# A nanobody against a small-conductance mechanosensitive channel

Target, the small-conductance mechanosensitive channel from Paracoccaceae (possibly a single domain): MPNSEIWNQVITNYSVYDTRRAEWTFGVGYGSNLAEAERVIRDTILSDERSKTEPEPFIQVNNLGESSVDFLVRVWVSSADHFQYQADMKRKVKEALDANGIEIPFPARTLYQVGPE

Starting nanobody, 119 residues: QVKLEESGGGLVQAGRSLRLSCAASEHISSLLGMGWFRQAPGKERESVAVILIQYDFISYADSVKGRFTISRDNAKKTLYLQMNSLKPEDTAVYYCAAVSFSRGEFSSWGQGTQVTVSS

Co-folded model of the target and the binder:
């Protein structure tokens, strides 16, 4: 390969490392319309300019718990935005699900756990 | 409210198979979901395999993927759990459960059946 192509690949690799993956689990009630819940989550994500679309946002049911159907959500954002985006989006998605009448079975999540464990 | 009765538990050697059955008092096709949960001594109850009836969607715990298979026979109102390649860590009380239309969560539970896997 020419030396210029190697240098361009190195620059490209730095650009990839300037992003981080945000990840959440959102629980909805079993009586919820799951296609609608997915749409609400996706629309909320795509309405925020910080959300990267490459790679495409990942939104899928990944766990069926005792009290909820759990969506796993993964979105890439700039590293600089990651912390604030993750906090903002947790709230925004919860508010959007509520505004669309989708039951969220664990409103006591904040009472449940303080900290990383 | 649907009534559920498990059967098929017992003592089995590691590496062997066991099939659990759950008889329901009403048609499975009229429920939002059904599933198998388990509770080992000193641990929280965990989902093992759950089916969303209307979507025909099945989820397995990572620890049982590829070894356990949930299935149903609508004519017999029966849910099954085929447990292959059993390990000692699969030892638990296994519960059949169903999602109530009115609650949106698992609220109908069987009595449980003990599965013990020996080395």
């Amino acid at each position: 390969m020419p030396n210029s192509e190697i240098w361009n690949q190195v620059i490209t690799n730095y650009s990839v490392y300037d992003t981080r993956r945000a990840e959440w689990t959102f629980g909805v009630g079993y009586g919820s319309n799951l296609a609608e819940a997915e749409r609400v989550i996706r629309d909320t994500i795509l309405s925020d300019e910080r959300s990267k679309t490459e790679p495409e946002p990942f939104i899928q049911v990944n766990n069926l718990g005792e009290s909820s159907v759990d969506f796993l959500v993964r979105v890439w954002v700039s590293s600089a935005d990651h912390f604030q985006y993750q906090a903002d989006m947790k709230r925004k998605v919860k508010e959007a699900l509520d505004a669309n009448g989708i039951e969220i079975p664990f409103p006591a999540r904040t009472l449940y756990q303080v900290g990383p464990e | 409210q649907v009534k559920l009765e498990e059967s098929g538990g017992g003592l089995v050697q590691a590496g062997r198979s066991l099939r659990l059955s759950c008889a329901a008092s009403e048609h499975i096709s009229s429920l939002l979901g059904m599933g198998w949960f388990r509770q080992a001594p000193g641990k929280e109850r965990e989902s093992v395999a759950v089916i969303l009836i209307q979507y025909d969607f099945i989820s397995y715990a990572d620890s049982v993927k590829g070894r356990f298979t949930i299935s149903r026979d609508n004519a017999k109102k029966t849910l099954y759990l085929q447990m292959n390649s059993l390990k000692p860590e699969d030892t638990a009380v296994y519960y059949c459960a169903a999602v109530s239309f009115s609650r949106g969560e698992f609220s109908s539970w069987g009595q449980g059946t003990q599965v013990t896997v020996s080395s």

The starting site spanned target Tyr30, target Leu34 and the target stretch from Val61 to Ser67. The binder's CDR2 loop covered target Leu34, Val61 and Leu64, CDR3 lay against target Tyr30, and framework residues met target Glu66.

All structures and binding effects were computed rather than measured. Numbering is sequential along each chain and follows no antibody scheme. Residues belong to the binder unless marked as the target's.

## CDR2 and Phe106, around target Leu64 and Tyr30

In trial 1, p.Leu52Pro, p.Phe57Ile, p.Ser59Gly and p.Arg103Ser were expected to weaken the complex relative to the starting sequence. Leu52, Phe57 and Ser59 had all rested on target Leu64, while Arg103 had no stable partner. The variant could not be placed reliably, perhaps because proline and glycine disturbed CDR2 while the smaller side chains covered less of the hydrophobic patch.

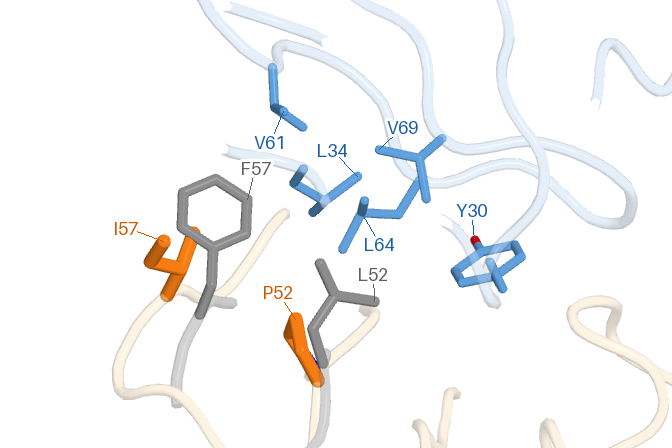
p.Leu52Pro and p.Phe57Ile overlaid on the parent pose, with old side chains gray, new ones orange, and target Tyr30, Leu34, Val61, Leu64 and Val69 blue. The close-ups each come from a single predicted structure, whose polar contacts are dashed; only those that persist from model to model count as bonds in the text.

When the binder carried p.Tyr55Gly and p.Phe106Leu in trial 2, its predicted affinity fell sharply. Tyr55 had packed against target Leu34 and hydrogen-bonded to its backbone, and Phe106 had contacted target Tyr30 and Glu66. No dependable pose emerged, plausibly because two separate parts of the interface lost an aromatic ring at once.

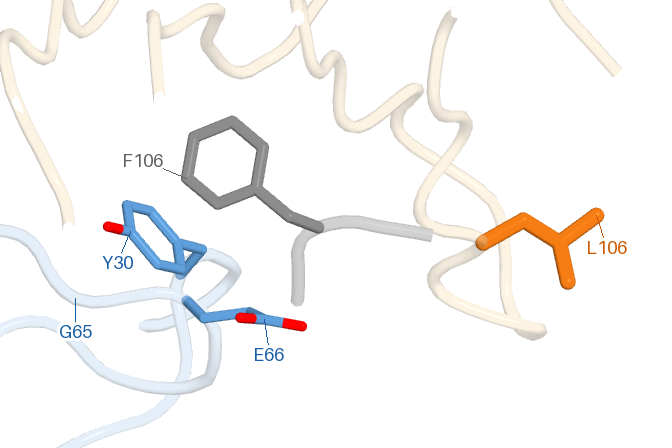
p.Phe106Leu overlaid on the parent pose, with target Tyr30, Gly65 and Glu66.

In trial 3, p.Val50Ala and p.Phe106Tyr greatly weakened modelled binding. Val50 had touched target Leu64, which alanine would reach less easily, and tyrosine added a polar hydroxyl to the ring beside target Tyr30. With the pose uncertain, either explanation remained possible.

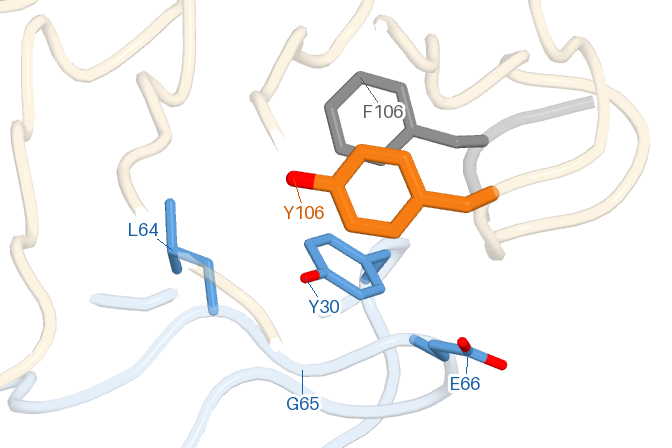
p.Phe106Tyr with target Tyr30, Leu64, Gly65 and Glu66.

Trial 4 paired p.Leu52Lys with p.Phe106Tyr and was expected to weaken the complex severely. Leu52 had bridged target Tyr30 and Leu64, where a buried lysine charge would probably be costly. The variant had no trustworthy pose, and the cost could not be divided between the substitutions.

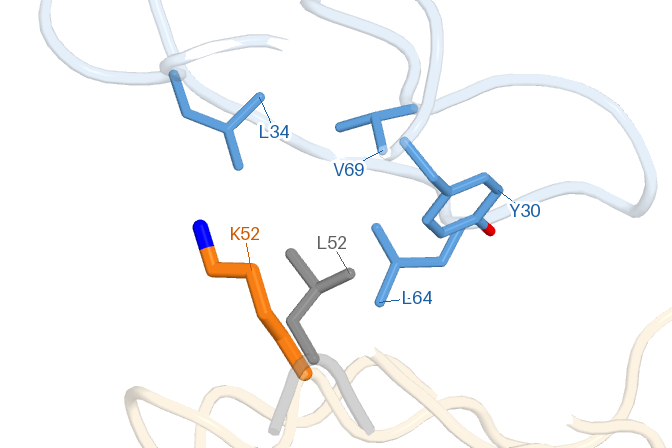
p.Leu52Lys overlaid on the parent pose, with target Tyr30, Leu34, Leu64 and Val69.

## CDR1 and CDR3, along the target's Tyr30 loop

With p.Gly33Ala and p.Ser100Arg in trial 5, predicted affinity rose, and this variant became the parent sequence. Gly33 had made no lasting contact, whereas the alanine packed against target Tyr30. Position 100 had no steady partner before or after. The added methyl group offered the simplest explanation, although it was not tested alone.

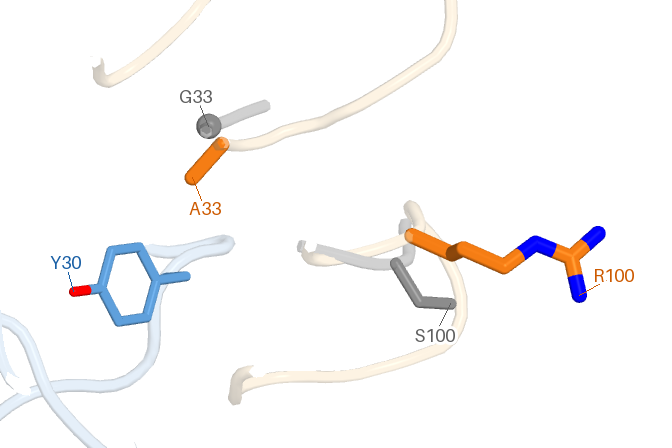
p.Gly33Ala and p.Ser100Arg with target Tyr30.

In trial 6, p.Ala33Glu, p.Tyr55Phe, p.Phe57His and p.Gly104Tyr greatly weakened computed binding. Ala33 had packed against target Tyr30, and Gly104 had shared a backbone hydrogen bond with it, so a charge and a bulky ring may have fitted poorly there. Position 55 also lost its hydroxyl near target Leu34, and position 57 became more polar beside target Val61 and Leu64. No reliable pose was available to distinguish these effects.

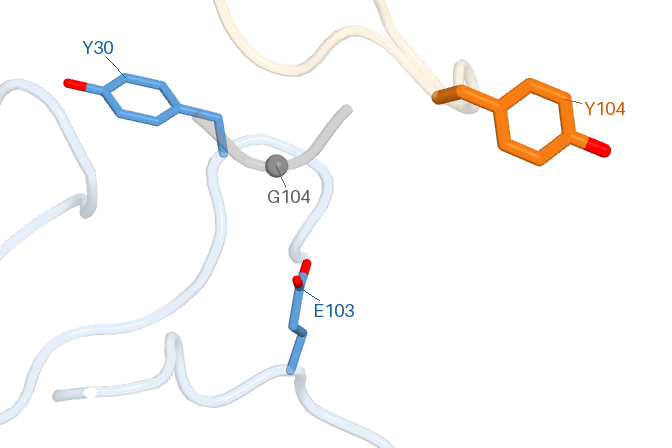
p.Gly104Tyr overlaid on the parent pose, with target Tyr30 and Glu103.

Trial 7 combined p.Leu32Pro, p.Ser102Gly, p.Arg103Asp and p.Gly104His, which were expected to strengthen the complex. All four entered the parent sequence. Leu32 had only grazed the target, but Pro32 packed against target Gly31. Positions 102 and 103, previously unengaged, both formed backbone hydrogen bonds with that glycine. Position 104 exchanged its backbone bond to target Tyr30 for packing against target Glu103.

The binder also shifted. Gln54 bonded to the backbone of target Ser32 and Leu34, and Leu52 reached target Val69. Ala33 left target Tyr30, while target Glu66 lost its contact with Phe37 and its salt bridge with Arg45. Glycine's flexibility may have helped CDR3 lie along the target loop, but the gain belonged to the set.

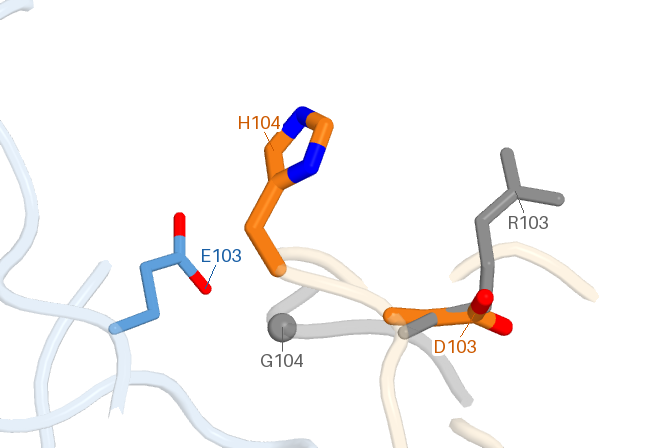
p.Gly104His and p.Arg103Asp with target Glu103, the old binder overlaid on the new pose.

## The CDR3 flanks and Ser59

When the binder carried p.Val99Ile and p.Phe106Leu in trial 8, its predicted affinity fell far below that of the parent sequence. Both original residues had packed against target Tyr30, and the variant could not be positioned with confidence. Since both replacements were hydrophobic, shape probably mattered around this ring as well.

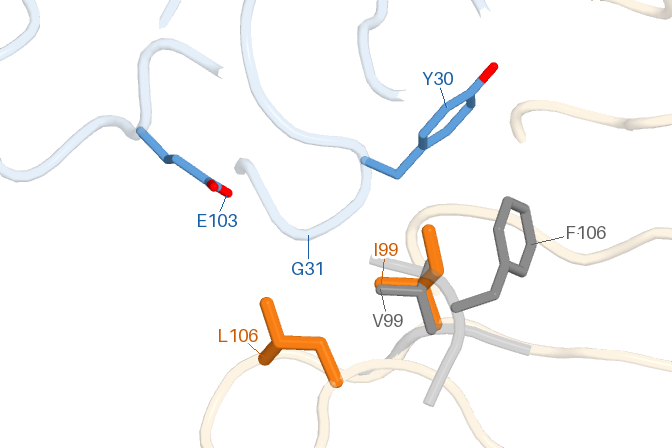
p.Val99Ile and p.Phe106Leu overlaid on the parent pose, with target Tyr30, Gly31 and Glu103.

In trial 9, p.Ser59Thr and p.Phe106Leu greatly weakened modelled binding, again leaving the pose unresolved. Threonine added a branch where Ser59 had met target Leu64. Leucine at 106 had now accompanied three large losses, which suggested that it replaced the ring against target Tyr30 poorly.

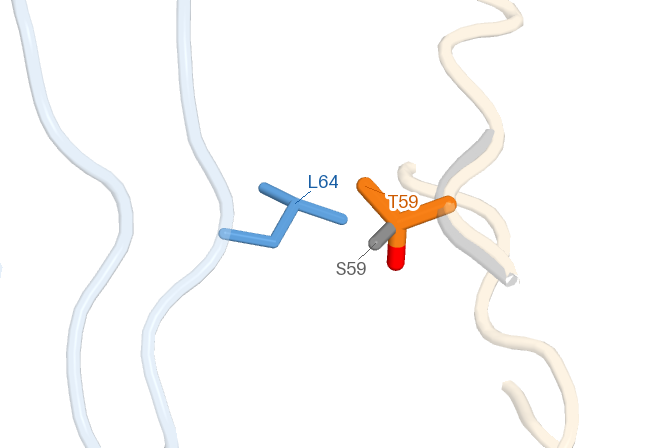
p.Ser59Thr overlaid on the parent pose, with target Leu64.

## CDR2 along the target strand, and the CDR3 tip

In trial 10, p.Ser29Asp, p.Phe57Pro, p.Asp103Arg and p.His104Gly were expected to weaken the complex severely. Ser29 had no regular contact, but Phe57 had lain along target Val61 to Leu64, Asp103 had bonded to target Gly31, and His104 had met target Glu103. No credible pose remained. Removing two contacting rings and constraining CDR2 with proline could each have contributed.

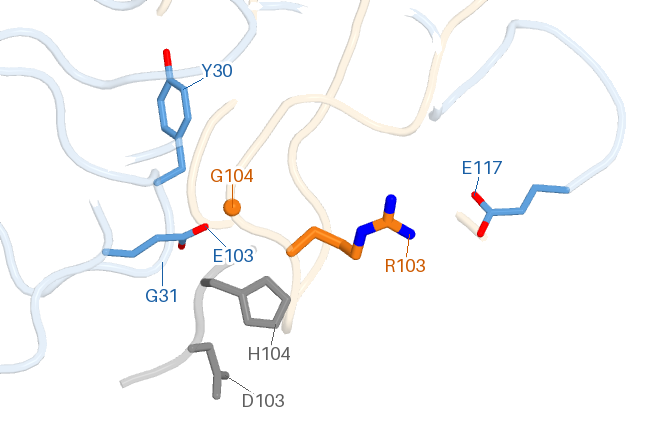
p.His104Gly and p.Asp103Arg with target Tyr30, Gly31, Glu103 and Glu117.

With p.Tyr55Met and p.Phe57Tyr in trial 11, predicted affinity fell. In the parent sequence, Tyr55 touched target Leu34 and Val61 and hydrogen-bonded to target Glu38; methionine kept only the leucine contact. Tyr57 gained a bond to the backbone of target Val61 but left target Asn62 and Asn63. The binder shifted, recovering its earlier contacts with target Glu66 and losing several gained in trial 7.

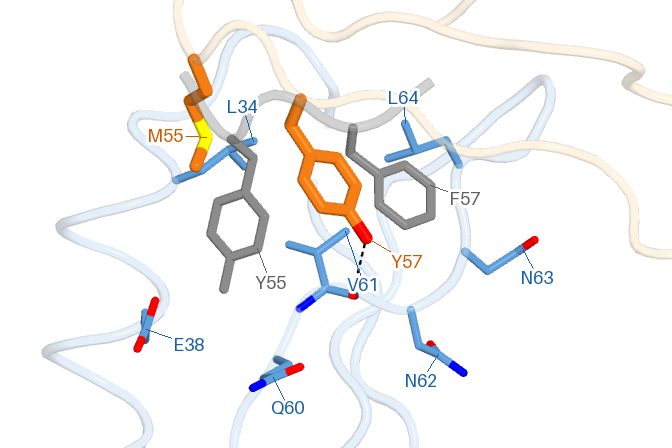
p.Tyr55Met and p.Phe57Tyr with target Leu34, Glu38 and Gln60 to Leu64.

In trial 12, p.Phe57Tyr and p.Gly102Thr weakened computed binding. Tyr57 again covered less of the target strand, and Thr102 lost the backbone bond to target Gly31. The pose moved much as in trial 11. A branched residue may have resisted the turn that glycine allowed, although the shared tyrosine could also have caused the shift.

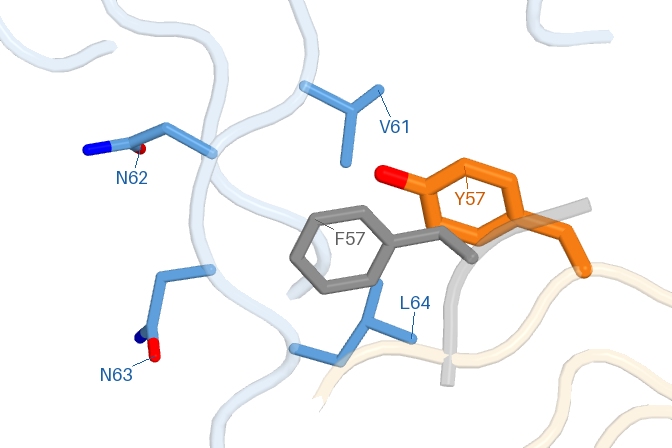
p.Phe57Tyr with target Val61, Asn62, Asn63 and Leu64.

Trial 13 introduced p.Val50Ile, p.Tyr55Phe, p.Phe57Leu and p.Gly102Glu, which were expected to weaken the complex. Ile50 reached target Tyr30 as well as Leu64, but Phe55 retained only target Leu34, and Leu57 only target Val61. Glu102 lost the bond to target Gly31, and Gln54 lost both of its bonds to the target backbone as the pose changed. The extra packing at 50 apparently could not compensate.

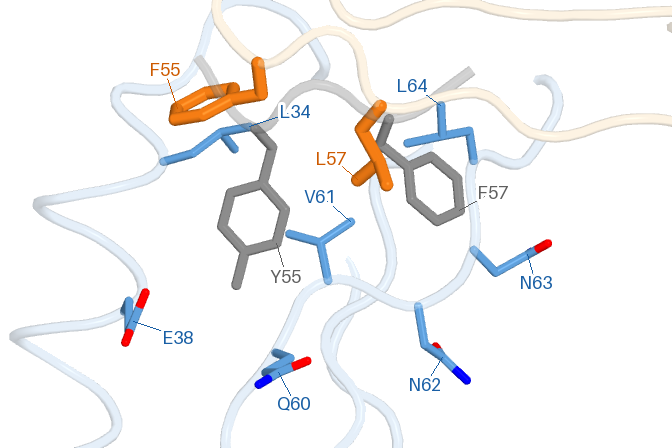
p.Tyr55Phe and p.Phe57Leu with target Leu34, Glu38 and Gln60 to Leu64.

When the binder carried p.Tyr55Ile and p.Glu105Ser in trial 14, its predicted affinity rose greatly, and both joined the parent sequence. Ile55 kept the packing against target Leu34 and Val61 without the hydrogen bond to target Glu38. Glu105 had lacked a stable partner, and Ser105 only brushed target Tyr30 and Glu66.

These contacts did not explain so large a gain. Compact isoleucine may have fitted the hydrophobic patch better, or removing a negative charge near target Glu66 may have relieved repulsion.

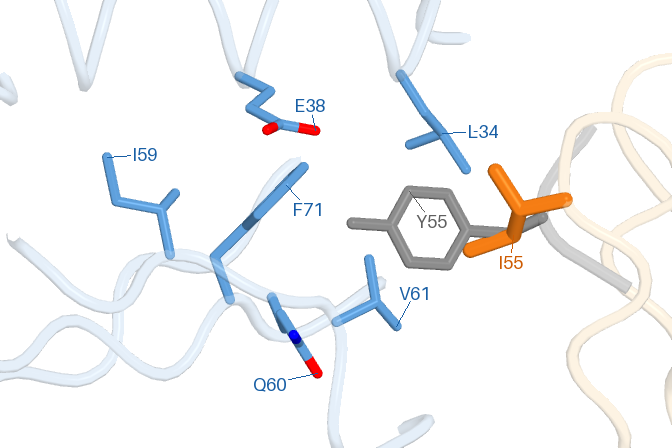
p.Tyr55Ile with target Leu34, Glu38, Ile59, Gln60, Val61 and Phe71.

In trial 15, p.Phe57Glu and p.Phe106Trp weakened modelled binding. Phe57 had covered target Val61, Asn62 and Leu64, whereas glutamate scarcely reached the last of these. In a shifted pose, Trp106 stayed against target Tyr30 and bonded to the backbone of target Glu66, but Val50 left target Leu64. Poorer coverage of the strand seemed the likelier cause.

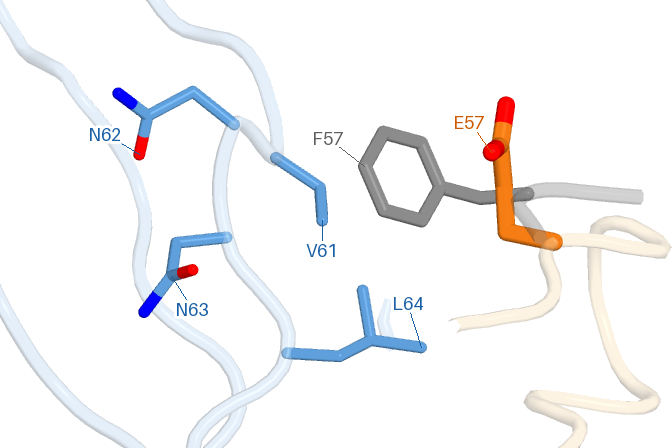
p.Phe57Glu with target Val61, Asn62, Asn63 and Leu64.

## Target Gly31 to Leu34

In trial 16, p.Gln54Glu, p.Ile55Asn, p.Asp103Arg and p.His104Ser were expected to weaken the complex severely. Positions 54 and 55 both disengaged from target Leu34 and their other partners. Glutamate lacks glutamine's side-chain hydrogen-bond donor, and asparagine suits hydrophobic surfaces poorly, which may explain this. Arg103 only skimmed the target loop. Ser104 bonded to target Tyr30 and Glu103, and Arg45 regained its salt bridge with target Glu66, apparently without offsetting the losses.

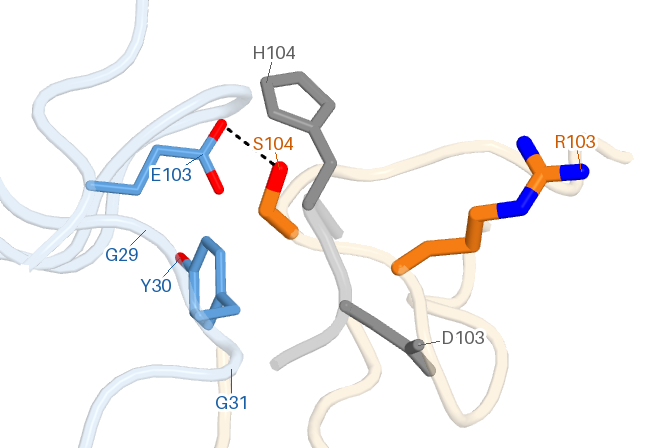
p.His104Ser and p.Asp103Arg with target Gly29, Tyr30, Gly31 and Glu103.

With p.Phe101Leu and p.Asp103Arg in trial 17, predicted affinity fell steeply. Phe101 had rested on target Ser32 and Asn33, and leucine held neither. Arg103 kept the backbone bond to target Gly31, but Gly102 lost its own as the binder moved. Gln54 also lost its bond to target Leu34, and Ile55 left target Val61. Either substitution may have displaced CDR3 and drawn CDR2 with it.

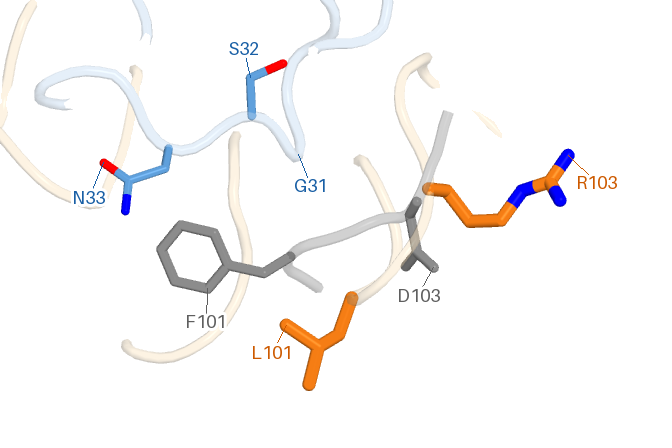
p.Asp103Arg and p.Phe101Leu with target Gly31, Ser32 and Asn33.

## The whole interface

The best design came from trial 14. It had a confidently modelled interface and was predicted to bind far better than the starting nanobody. It carried p.Leu32Pro, p.Gly33Ala, p.Tyr55Ile, p.Ser100Arg, p.Ser102Gly, p.Arg103Asp, p.Gly104His and p.Glu105Ser.

Final sequence: QVKLEESGGGLVQAGRSLRLSCAASEHISSLPAMGWFRQAPGKERESVAVILIQIDFISYADSVKGRFTISRDNAKKTLYLQMNSLKPEDTAVYYCAAVRFGDHSFSSWGQGTQVTVSS

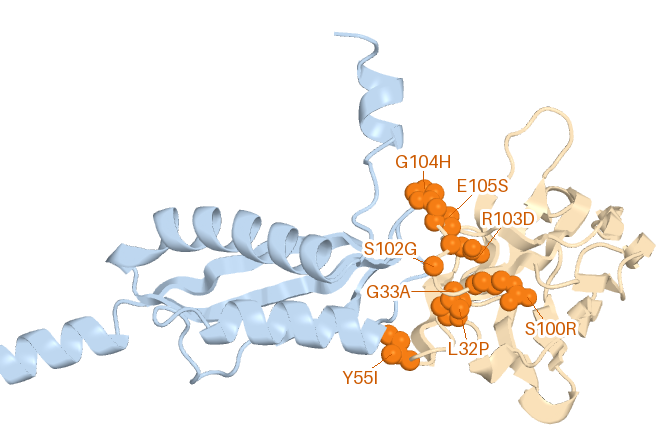
The final complex, with the target pale blue, the binder pale orange, and side chains that differ from the start as orange spheres.

The predictions favored a largely hydrophobic CDR2 face over target Leu34, Val61, Leu64 and Val69. It was built from aliphatic Val50, Leu52 and Ile55, aromatic Phe57 and small Ser59. Beside it, Leu52, Val99 and Phe106 gathered around target Tyr30.

Along the target loop, they favored hydrogen bonds to the backbone: from the Gln54 amide to target Ser32 and Leu34, and from the main chain of Gly102 and Asp103 to target Gly31. Phe101 supplied a ring over target Ser32 and Asn33, His104 paired with target Glu103, and position 105 was small and neutral. The framework salt bridge to target Glu66 appeared dispensable.

Because every trial changed several residues, preferences at single positions remained inferences. Within that limit, the predictions argued against charged or strongly polar residues at 52, 55 and 57, replacing Phe57 or Phe106 even conservatively, adding a side chain at 102, and returning arginine to 103.